The target was the ubiquitin-like domain-containing protein from Sclerotiniaceae.

Target sequence: MRSSSRGPETPTPASRESKPEPGTGNDIGANSDKPKTIPIKVVDQQGTEITFKIKRNKPLQKIIDAYCSHKEIRDQKMVRFTFDGDRVQTNDTADSLEMDEEGRIDVFFEQQGGGLDN

Starting nanobody, numbered sequentially along the chain: DVQLQESGGGSVQAGGSLTLSCTASGLDVQFSLLGWYRQAPGKERELIATITFLGSTNYKDSVQGRFIITRDNTGDNTKSTVTLQMNRLKPEDTAVYYCNTYDIADKKHTWGQGTRVTVSS

Backbone model:
């Protein structure tokens, strides 16, 4: 009988700590230094979603600007974008906000929303 | 660096059609607004149509319904092709047409060299 659940018993919790060989090994190497791309969905108050793919080290402001362009929002002061309840700041990235394999940004329109072209 | 290659200009009789094409490379496709501007002799350059990565379009009133902008982002995230189909052309559409990319975050335009369109009465 397999008494021993032999496995090393100090399971690294969480996903295995960082990869052991950053300079070589797995998600690097020949593909060089490309930052990973993460899908981030932007969800409005009606539940409508638009998904953007962005590299984890790029400012999320790029998504905000593209979203506003697509929705014809001329004045960004009329909307707020939040991650986990906190406003996304100008230089935030998926990495700086520690997003996992995907992200979610919520969009809230200010009342009076007068800048929207309906 | 963003690079633009335009094609498709020429001469046509009033009522005719032309299709302009522009291949943009070296850009971040999801975050670039693509478009067409034109400049008639003695006039200021004017925006005539734009299209976002997601396909949302905007047109100058004088071309609405006659011009159709489309955008093909197939392939990698660094190239896009934008096309302007111009129907029912009028002599006042005579101009040099410029492909344009606009980096939404940096607010920076990159311009093509322009292609001439001449519409004869």
């Amino acid at each position: 009988m397999r008494s021993s659940s032999r496995g090393p018993e100090t399971p690294t919790p969480a996903s295995r700590e960082s990869k052991p060989e950053p300079g070589t090994g797995n998600d690097i190497g020949a593909n060089s230094d490309k930052p990973k791309t993460i899908p981030i969905k932007v969800v409005d108050q009606q539940g409508t979603e638009i998904t953007f793919k962005i590299k984890r080290n790029k400012p999320l402001q790029k998504i905000i600007d593209a979203y506003c362009s697509h929705k014809e929002i001329r004045d960004q002061k009329m909307v707020r974008f939040t991650f986990d309840g906190d406003r996304v700041q100008t230089n935030d990235t998926a990495d700086s906000l520690e997003m996992d394999e995907e992200g979610r940004i919520d969009v809230f329109f200010e009342q009076q929303g007068g800048g929207l072209d309906n | 660096d963003v690079q633009l290659q335009e094609s498709g200009g020429g001469s046509v009789q009033a009522g005719g059609s032309l299709t302009l094409s522009c291949t943009a490379s070296g850009l971040d496709v999801q975050f670039s607004l693509l478009g067409w501007y034109r400049q008639a002799p003695g006039k200021e350059r004017e925006l005539i149509a734009t299209i976002t990565f997601l396909g949302s379009t905007n047109y100058k009133d004088s071309v609405q319904g006659r011009f159709i902008i489309t955008r093909d982002n197939t392939g990698d995230n660094t190239k896009s092709t934008v096309t302007l189909q111009m129907n029912r052309l009028k002599p006042e559409d005579t101009a040099v047409y410029y492909c344009n990319t606009y980096d939404i975050a940096d607010k920076k335009h990159t311009w093509g060299q322009g292609t001439r369109v001449t519409v004869s009465s």

All structures and effects on binding described here were predicted by computation, and none was measured.

## Mutant 1: Ala105 to Trp

Tryptophan in place of Ala105, in the binder's CDR3, was predicted to stabilize the complex greatly. Alanine had reached only Lys62 of the target, whereas tryptophan lay against Pro59, Gln61, Lys62 and Asp65. Its broad indole ring probably suited this patch because even polar side chains have hydrocarbon segments that a ring can cover. The mutation was carried forward.

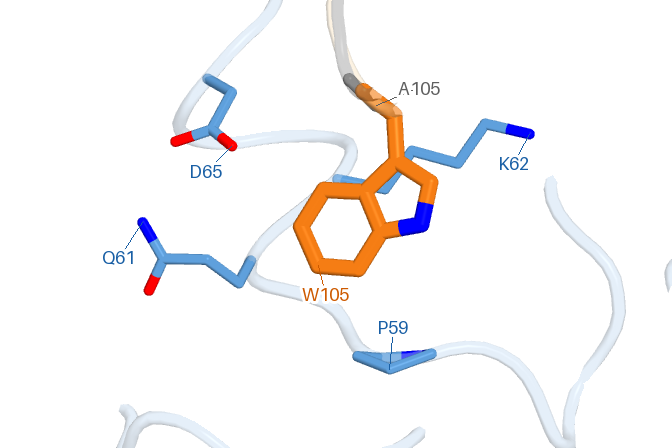
Tryptophan (new, orange) in place of Ala105 (old, gray), with target Pro59, Gln61, Lys62 and Asp65 in blue and the old binder laid onto the new pose. The close-ups each come from a single predicted structure, whose polar contacts are dashed; some don't hold up in repeat predictions, and the text doesn't count them.

## Mutant 2: Trp105 to Asn

Asparagine in place of Trp105 was predicted to destabilize the complex severely relative to the best design so far. The mutant could not be placed reliably on the target, so its contacts were unknown. A small polar amide presumably could not cover the target surface from Pro59 to Asp65 as the indole had. Tryptophan was retained.

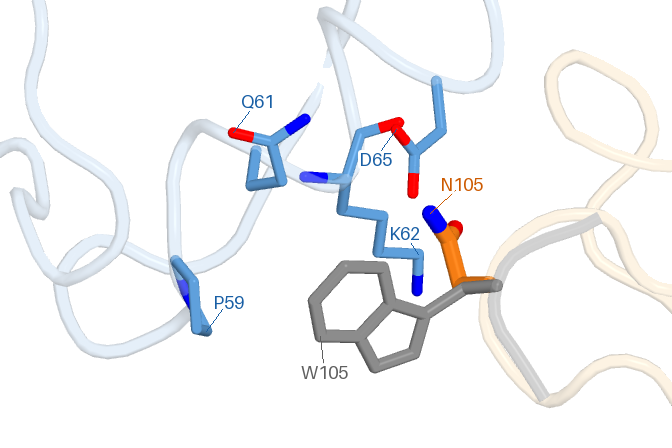
Asparagine in place of Trp105, overlaid on the earlier pose beside target Pro59, Gln61, Lys62 and Asp65.

## Mutant 3: Phe31 to Met

In CDR1, methionine in place of Phe31 was predicted to destabilize the complex. Phenylalanine had nestled among the target's Phe52, Lys62, Ile63 and Ala66, but methionine kept only Lys62. The binder shifted, and its Gln30 gained contact with target Lys53 while losing a hydrogen bond to the backbone of target Thr51. A flexible hydrophobic chain was apparently a poor substitute for a rigid ring, and Phe31 stayed.

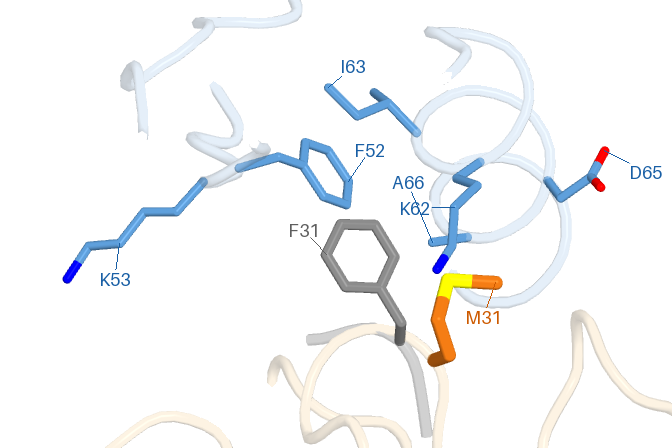
Methionine in place of Phe31, with target Phe52, Lys53, Lys62, Ile63, Asp65 and Ala66.

## Mutant 4: Gln30 to Glu

Glutamate in place of Gln30, also in CDR1, was predicted to destabilize the complex strongly and was discarded. Glutamine had rested against target Phe52 and formed hydrogen bonds to the target backbone at Thr51 and Lys53. No dependable pose emerged for the mutant. Glutamate has nearly the same shape but is charged and cannot donate a side-chain hydrogen bond, and either difference might have disfavored it beside this strand.

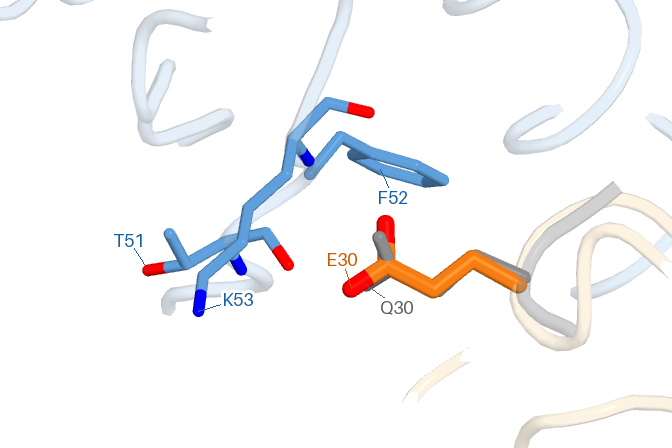
Glutamate in place of Gln30, overlaid on the earlier pose beside target Thr51, Phe52 and Lys53.

## Mutant 5: Thr57 to Pro

With proline in place of Thr57, in CDR2, the predicted stability of the complex was essentially unchanged. Threonine had only grazed the target's Glu72, and proline made no consistent contact. This peripheral position seemed to contribute little, tolerating even a residue that constrains the backbone. Threonine was kept.

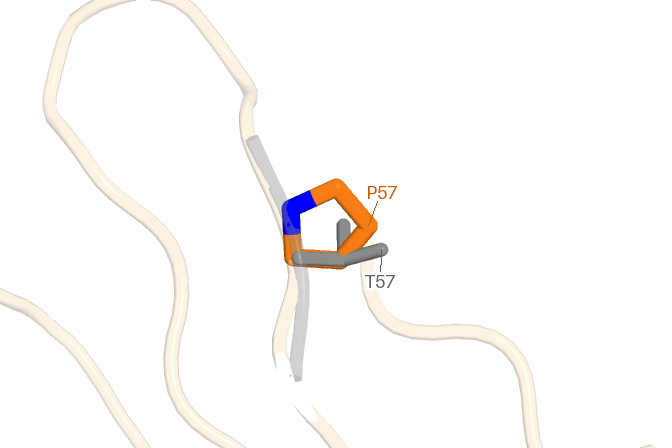
Proline in place of Thr57, with no target residue near enough to draw.

## Mutant 6: Gln30 to Tyr

Tyrosine in place of Gln30 was predicted to destabilize the complex greatly. The binding geometry became uncertain, leaving no contacts to compare with glutamine's hydrogen bonds to the target strand. Tyrosine can form such bonds too, but its hydroxyl sits beyond a bulky ring and probably could not reach the same backbone atoms. Glutamine remained.

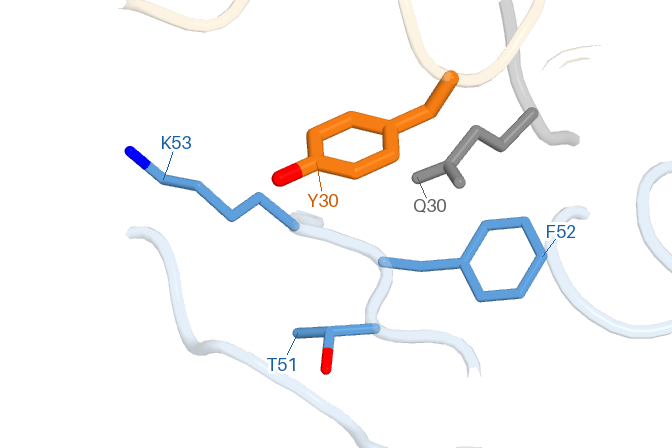
Tyrosine in place of Gln30, with target Thr51, Phe52 and Lys53.

## Mutant 7: Leu54 to Asn

The CDR2 mutation that put asparagine in place of Leu54 was predicted to destabilize the complex sharply. Leucine had leaned on the target's Ile50 and His70, whereas the mutant had no well-defined pose. Because the two side chains are similar in size, the likely cause was the exchange of a nonpolar surface for an amide that is costly to remove from water. Leucine was retained.

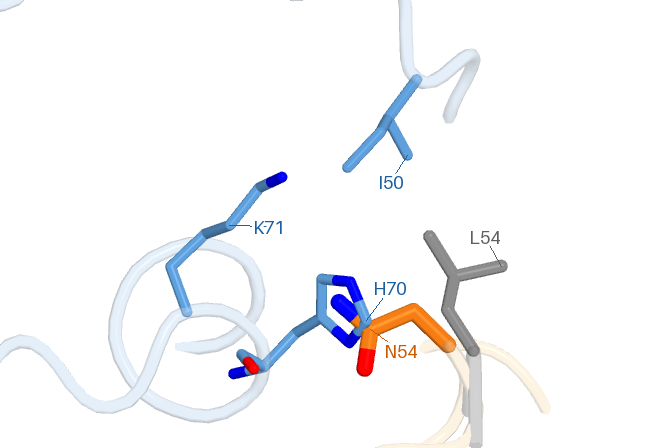
Asparagine in place of Leu54, overlaid on the earlier pose beside target Ile50, His70 and Lys71.

## Mutant 8: Leu33 to His

Histidine in place of Leu33, in CDR1, was predicted to stabilize the complex. Leucine had made no lasting contact, but histidine met the target's Ser69 and formed a hydrogen bond with it. Meanwhile, binder Gln30 gained contact with target Lys53 and lost its bond to the backbone of target Thr51. The imidazole ring seemed to supply a polar partner that leucine could not, and this mutant became the best design so far.

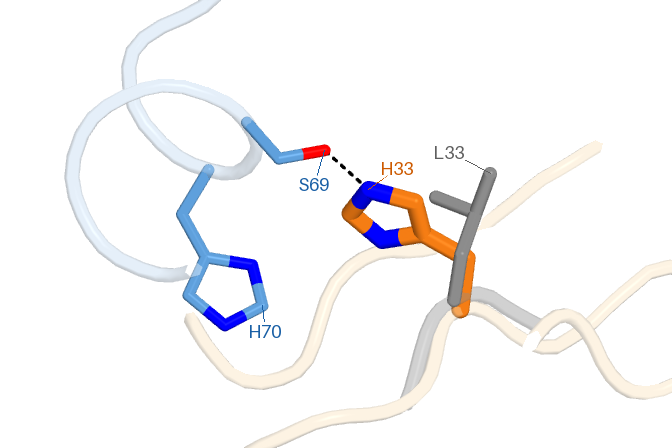
Histidine in place of Leu33, with target Ser69 and His70.

## Mutant 9: Gln30 to Asn

Asparagine in place of Gln30 was predicted to destabilize the complex severely and was rejected. In the best design so far, glutamine contacted target Phe52 and Lys53 and hydrogen-bonded to the latter's backbone, while its own backbone bonded to target His70. The mutant gave no trustworthy pose. Asparagine keeps the amide but is one methylene shorter, which suggested that reach mattered as well as chemistry.

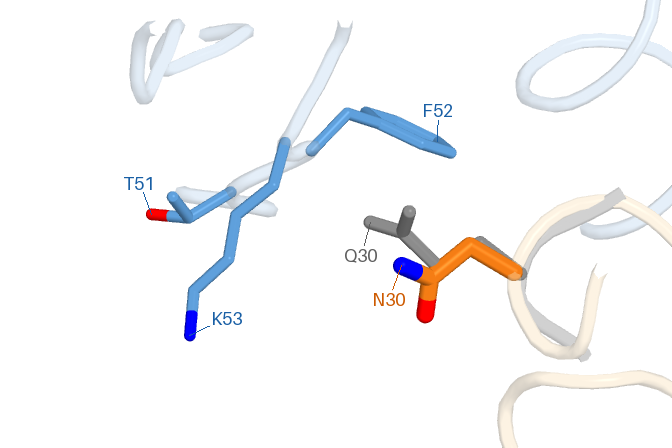
Asparagine in place of Gln30, overlaid on the earlier pose beside target Thr51, Phe52 and Lys53.

## Mutant 10: Thr52 to Asn

In CDR2, asparagine in place of Thr52 was predicted to stabilize the complex greatly. Threonine had scarcely reached target His70, whereas asparagine lay against it and formed a hydrogen bond to its backbone. The pose also shifted, bringing binder Leu54 against target Lys71. The longer polar side chain probably bridged a gap, and the added leucine contact may have helped. The mutation joined Trp105 and His33 in the best design so far.

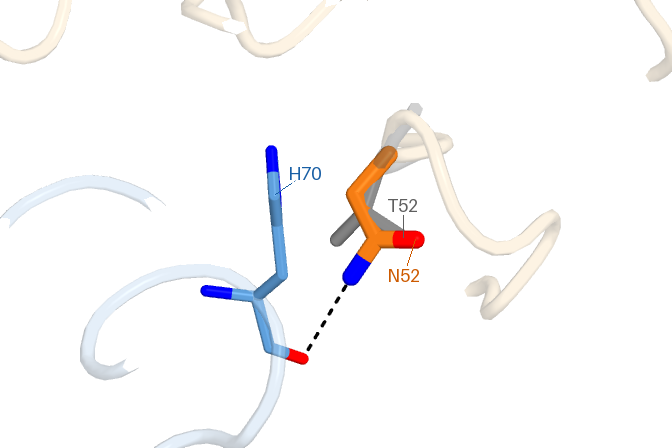
Asparagine in place of Thr52, with target His70.

## Mutant 11: Trp105 to Ser

Serine in place of Trp105 was predicted to destabilize the complex. The binder moved, and where tryptophan had covered the target's Pro59, Gln61, Lys62 and Asp65, serine merely brushed Lys62. As with alanine and asparagine, the side chain appeared too small to span the patch. Tryptophan stayed.

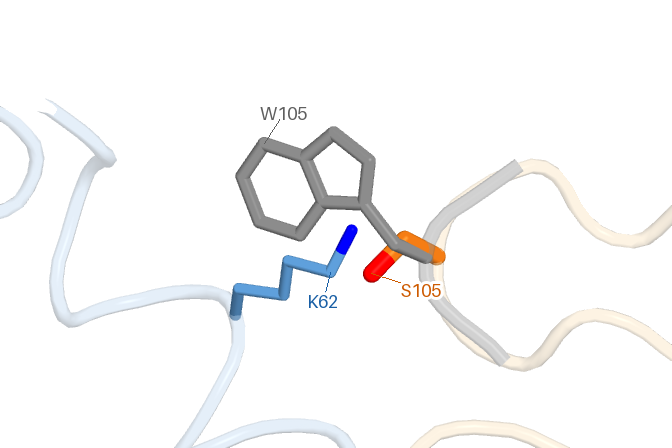
Serine in place of Trp105, with target Lys62 and the old binder laid onto the new pose.

## Mutant 12: Ser32 to Val

Valine in place of Ser32, in CDR1, was predicted neither to stabilize nor to destabilize the complex appreciably. Although the pose shifted, both residues made only glancing contact with target His70. The serine hydroxyl therefore seemed dispensable, but valine offered no advantage and was not adopted.

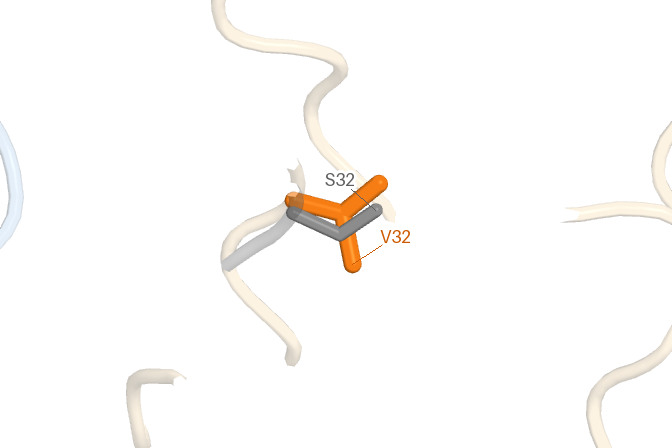
Valine in place of Ser32, with no target residue near enough to draw.

## Mutant 13: Phe53 to Tyr

Tyrosine in place of Phe53, in CDR2, left the predicted stability of the complex about the same. The binder changed position, yet the new ring rested on target His70 as the old one had. The shared aromatic ring probably supplied the useful contact, with little effect from the added hydroxyl. Phenylalanine was kept.

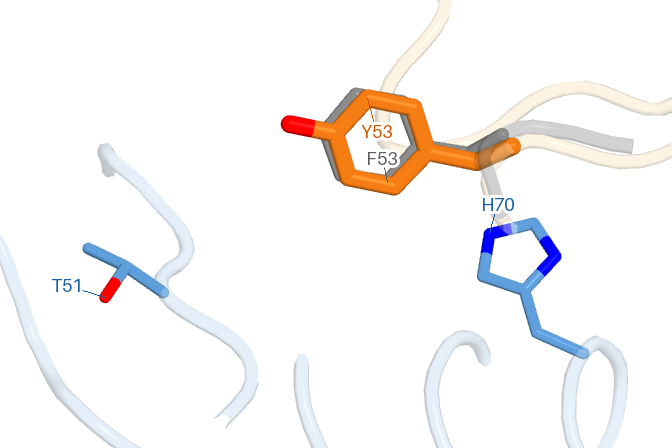
Tyrosine in place of Phe53, with target Thr51 and His70.

## Mutant 14: Gln30 to Trp

Putting tryptophan in place of Gln30 was predicted to destabilize the complex strongly. No convincing arrangement replaced glutamine's contacts with target Phe52, Lys53 and His70. Like tyrosine, the large ring presumably could not reproduce the fit of a slender amide against the target backbone. The mutation was dropped.

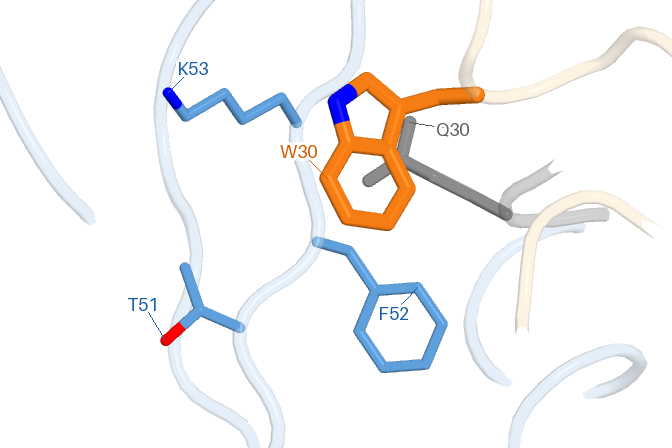
Tryptophan in place of Gln30, with target Thr51, Phe52 and Lys53.

## Mutant 15: Trp105 to Asp

Aspartate in place of Trp105 was predicted to destabilize the complex and was not kept. In a shifted pose, it packed against only Lys62 of the target patch and brought its negative charge close to target Asp65. Repulsion may have contributed, but uncharged serine and asparagine had also fared poorly, so loss of the broad ring was the simpler common explanation.

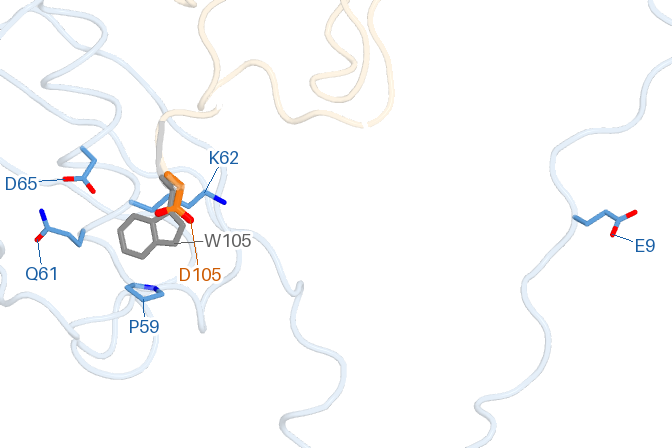
Aspartate in place of Trp105, with target Glu9, Pro59, Gln61, Lys62 and Asp65.

## Mutant 16: Ser32 to Leu

Leucine in place of Ser32 was predicted to destabilize the complex greatly, and the binder could not be positioned with confidence. Serine's marginal contact with target His70 did not explain so large an effect. Since valine had been tolerated, the longer leucine may have crowded its surroundings or distorted CDR1. Serine remained.

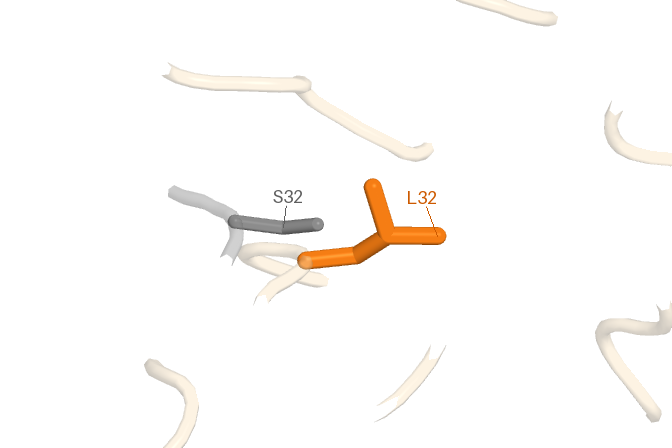
Leucine in place of Ser32, with no target residue near enough to draw.

## Mutant 17: Phe53 to Gln

With glutamine in place of Phe53, the complex was predicted to be severely destabilized. Phenylalanine had lain against target His70, but the mutant's placement was unresolved. Together with the tolerance for tyrosine, this suggested that the histidine favored a flat aromatic neighbor over a flexible polar one. Phenylalanine was retained.

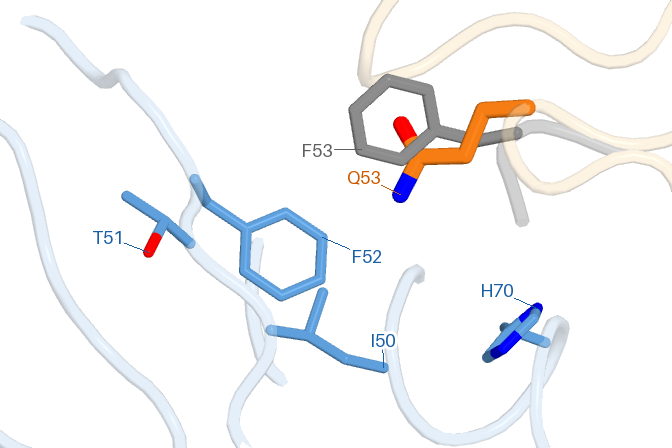
Glutamine in place of Phe53, with target Ile50, Thr51, Phe52 and His70.

## Mutant 18: Asn52 to Glu

Glutamate in place of Asn52 was predicted to destabilize the complex sharply, and no reliable pose was found. Asparagine had contacted target His70 and bonded to its backbone. If its amide was the donor in that bond, a carboxylate could not have taken over, and glutamate's extra length and charge may also have fitted poorly. Asparagine stayed.

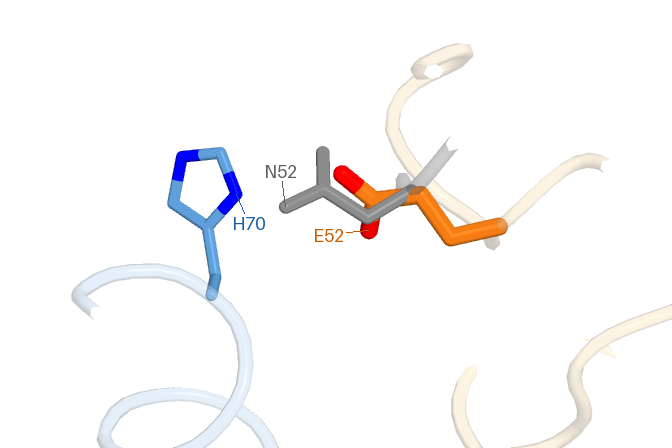
Glutamate in place of Asn52, with target His70.

## The resulting design

The best design overall was mutant 10, with histidine in place of Leu33, asparagine in place of Thr52 and tryptophan in place of Ala105. Together these mutations were predicted to stabilize the complex greatly relative to the starting design, and the interface was modelled with confidence.

Final sequence: DVQLQESGGGSVQAGGSLTLSCTASGLDVQFSHLGWYRQAPGKERELIATINFLGSTNYKDSVQGRFIITRDNTGDNTKSTVTLQMNRLKPEDTAVYYCNTYDIWDKKHTWGQGTRVTVSS

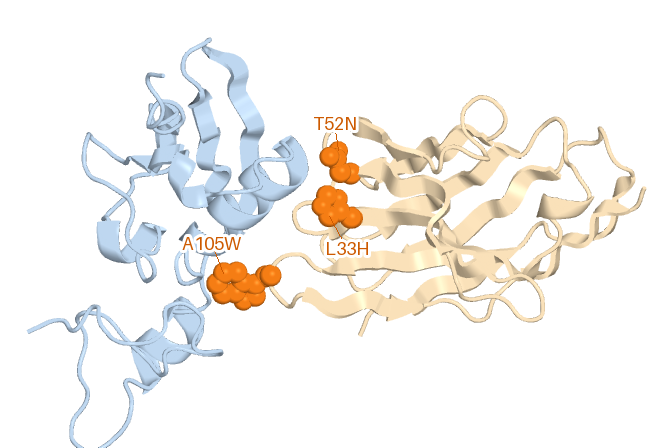
The whole final complex, with the target in pale blue, the binder in pale orange and the side chains that differ from the start as orange spheres.

The predictions favored a binder that covered the target's helix with large side chains and added well-placed hydrogen bonds. At one end, binder Trp105 spanned target Pro59, Gln61, Lys62 and Asp65, while the ring of binder Phe31 fitted between the helix and target Phe52. Farther along, polar side chains were preferred at binder positions 33 and 52, with histidine bonding to target Ser69 and asparagine to the backbone of target His70. Beside them, the models favored an aromatic ring at binder position 53 and nonpolar leucine at 54. Against the target strand, glutamine at binder position 30 far outperformed every replacement tried. Binder Ile104 also lay on the helix and binder Asn58 bonded to target Glu72, although neither was varied.

The changes to avoid in the binder, according to these predictions, were a shorter, acidic or aromatic residue at 30, methionine at 31, leucine at 32, glutamate at 52, a polar amide at 53 or 54, and a small side chain at 105.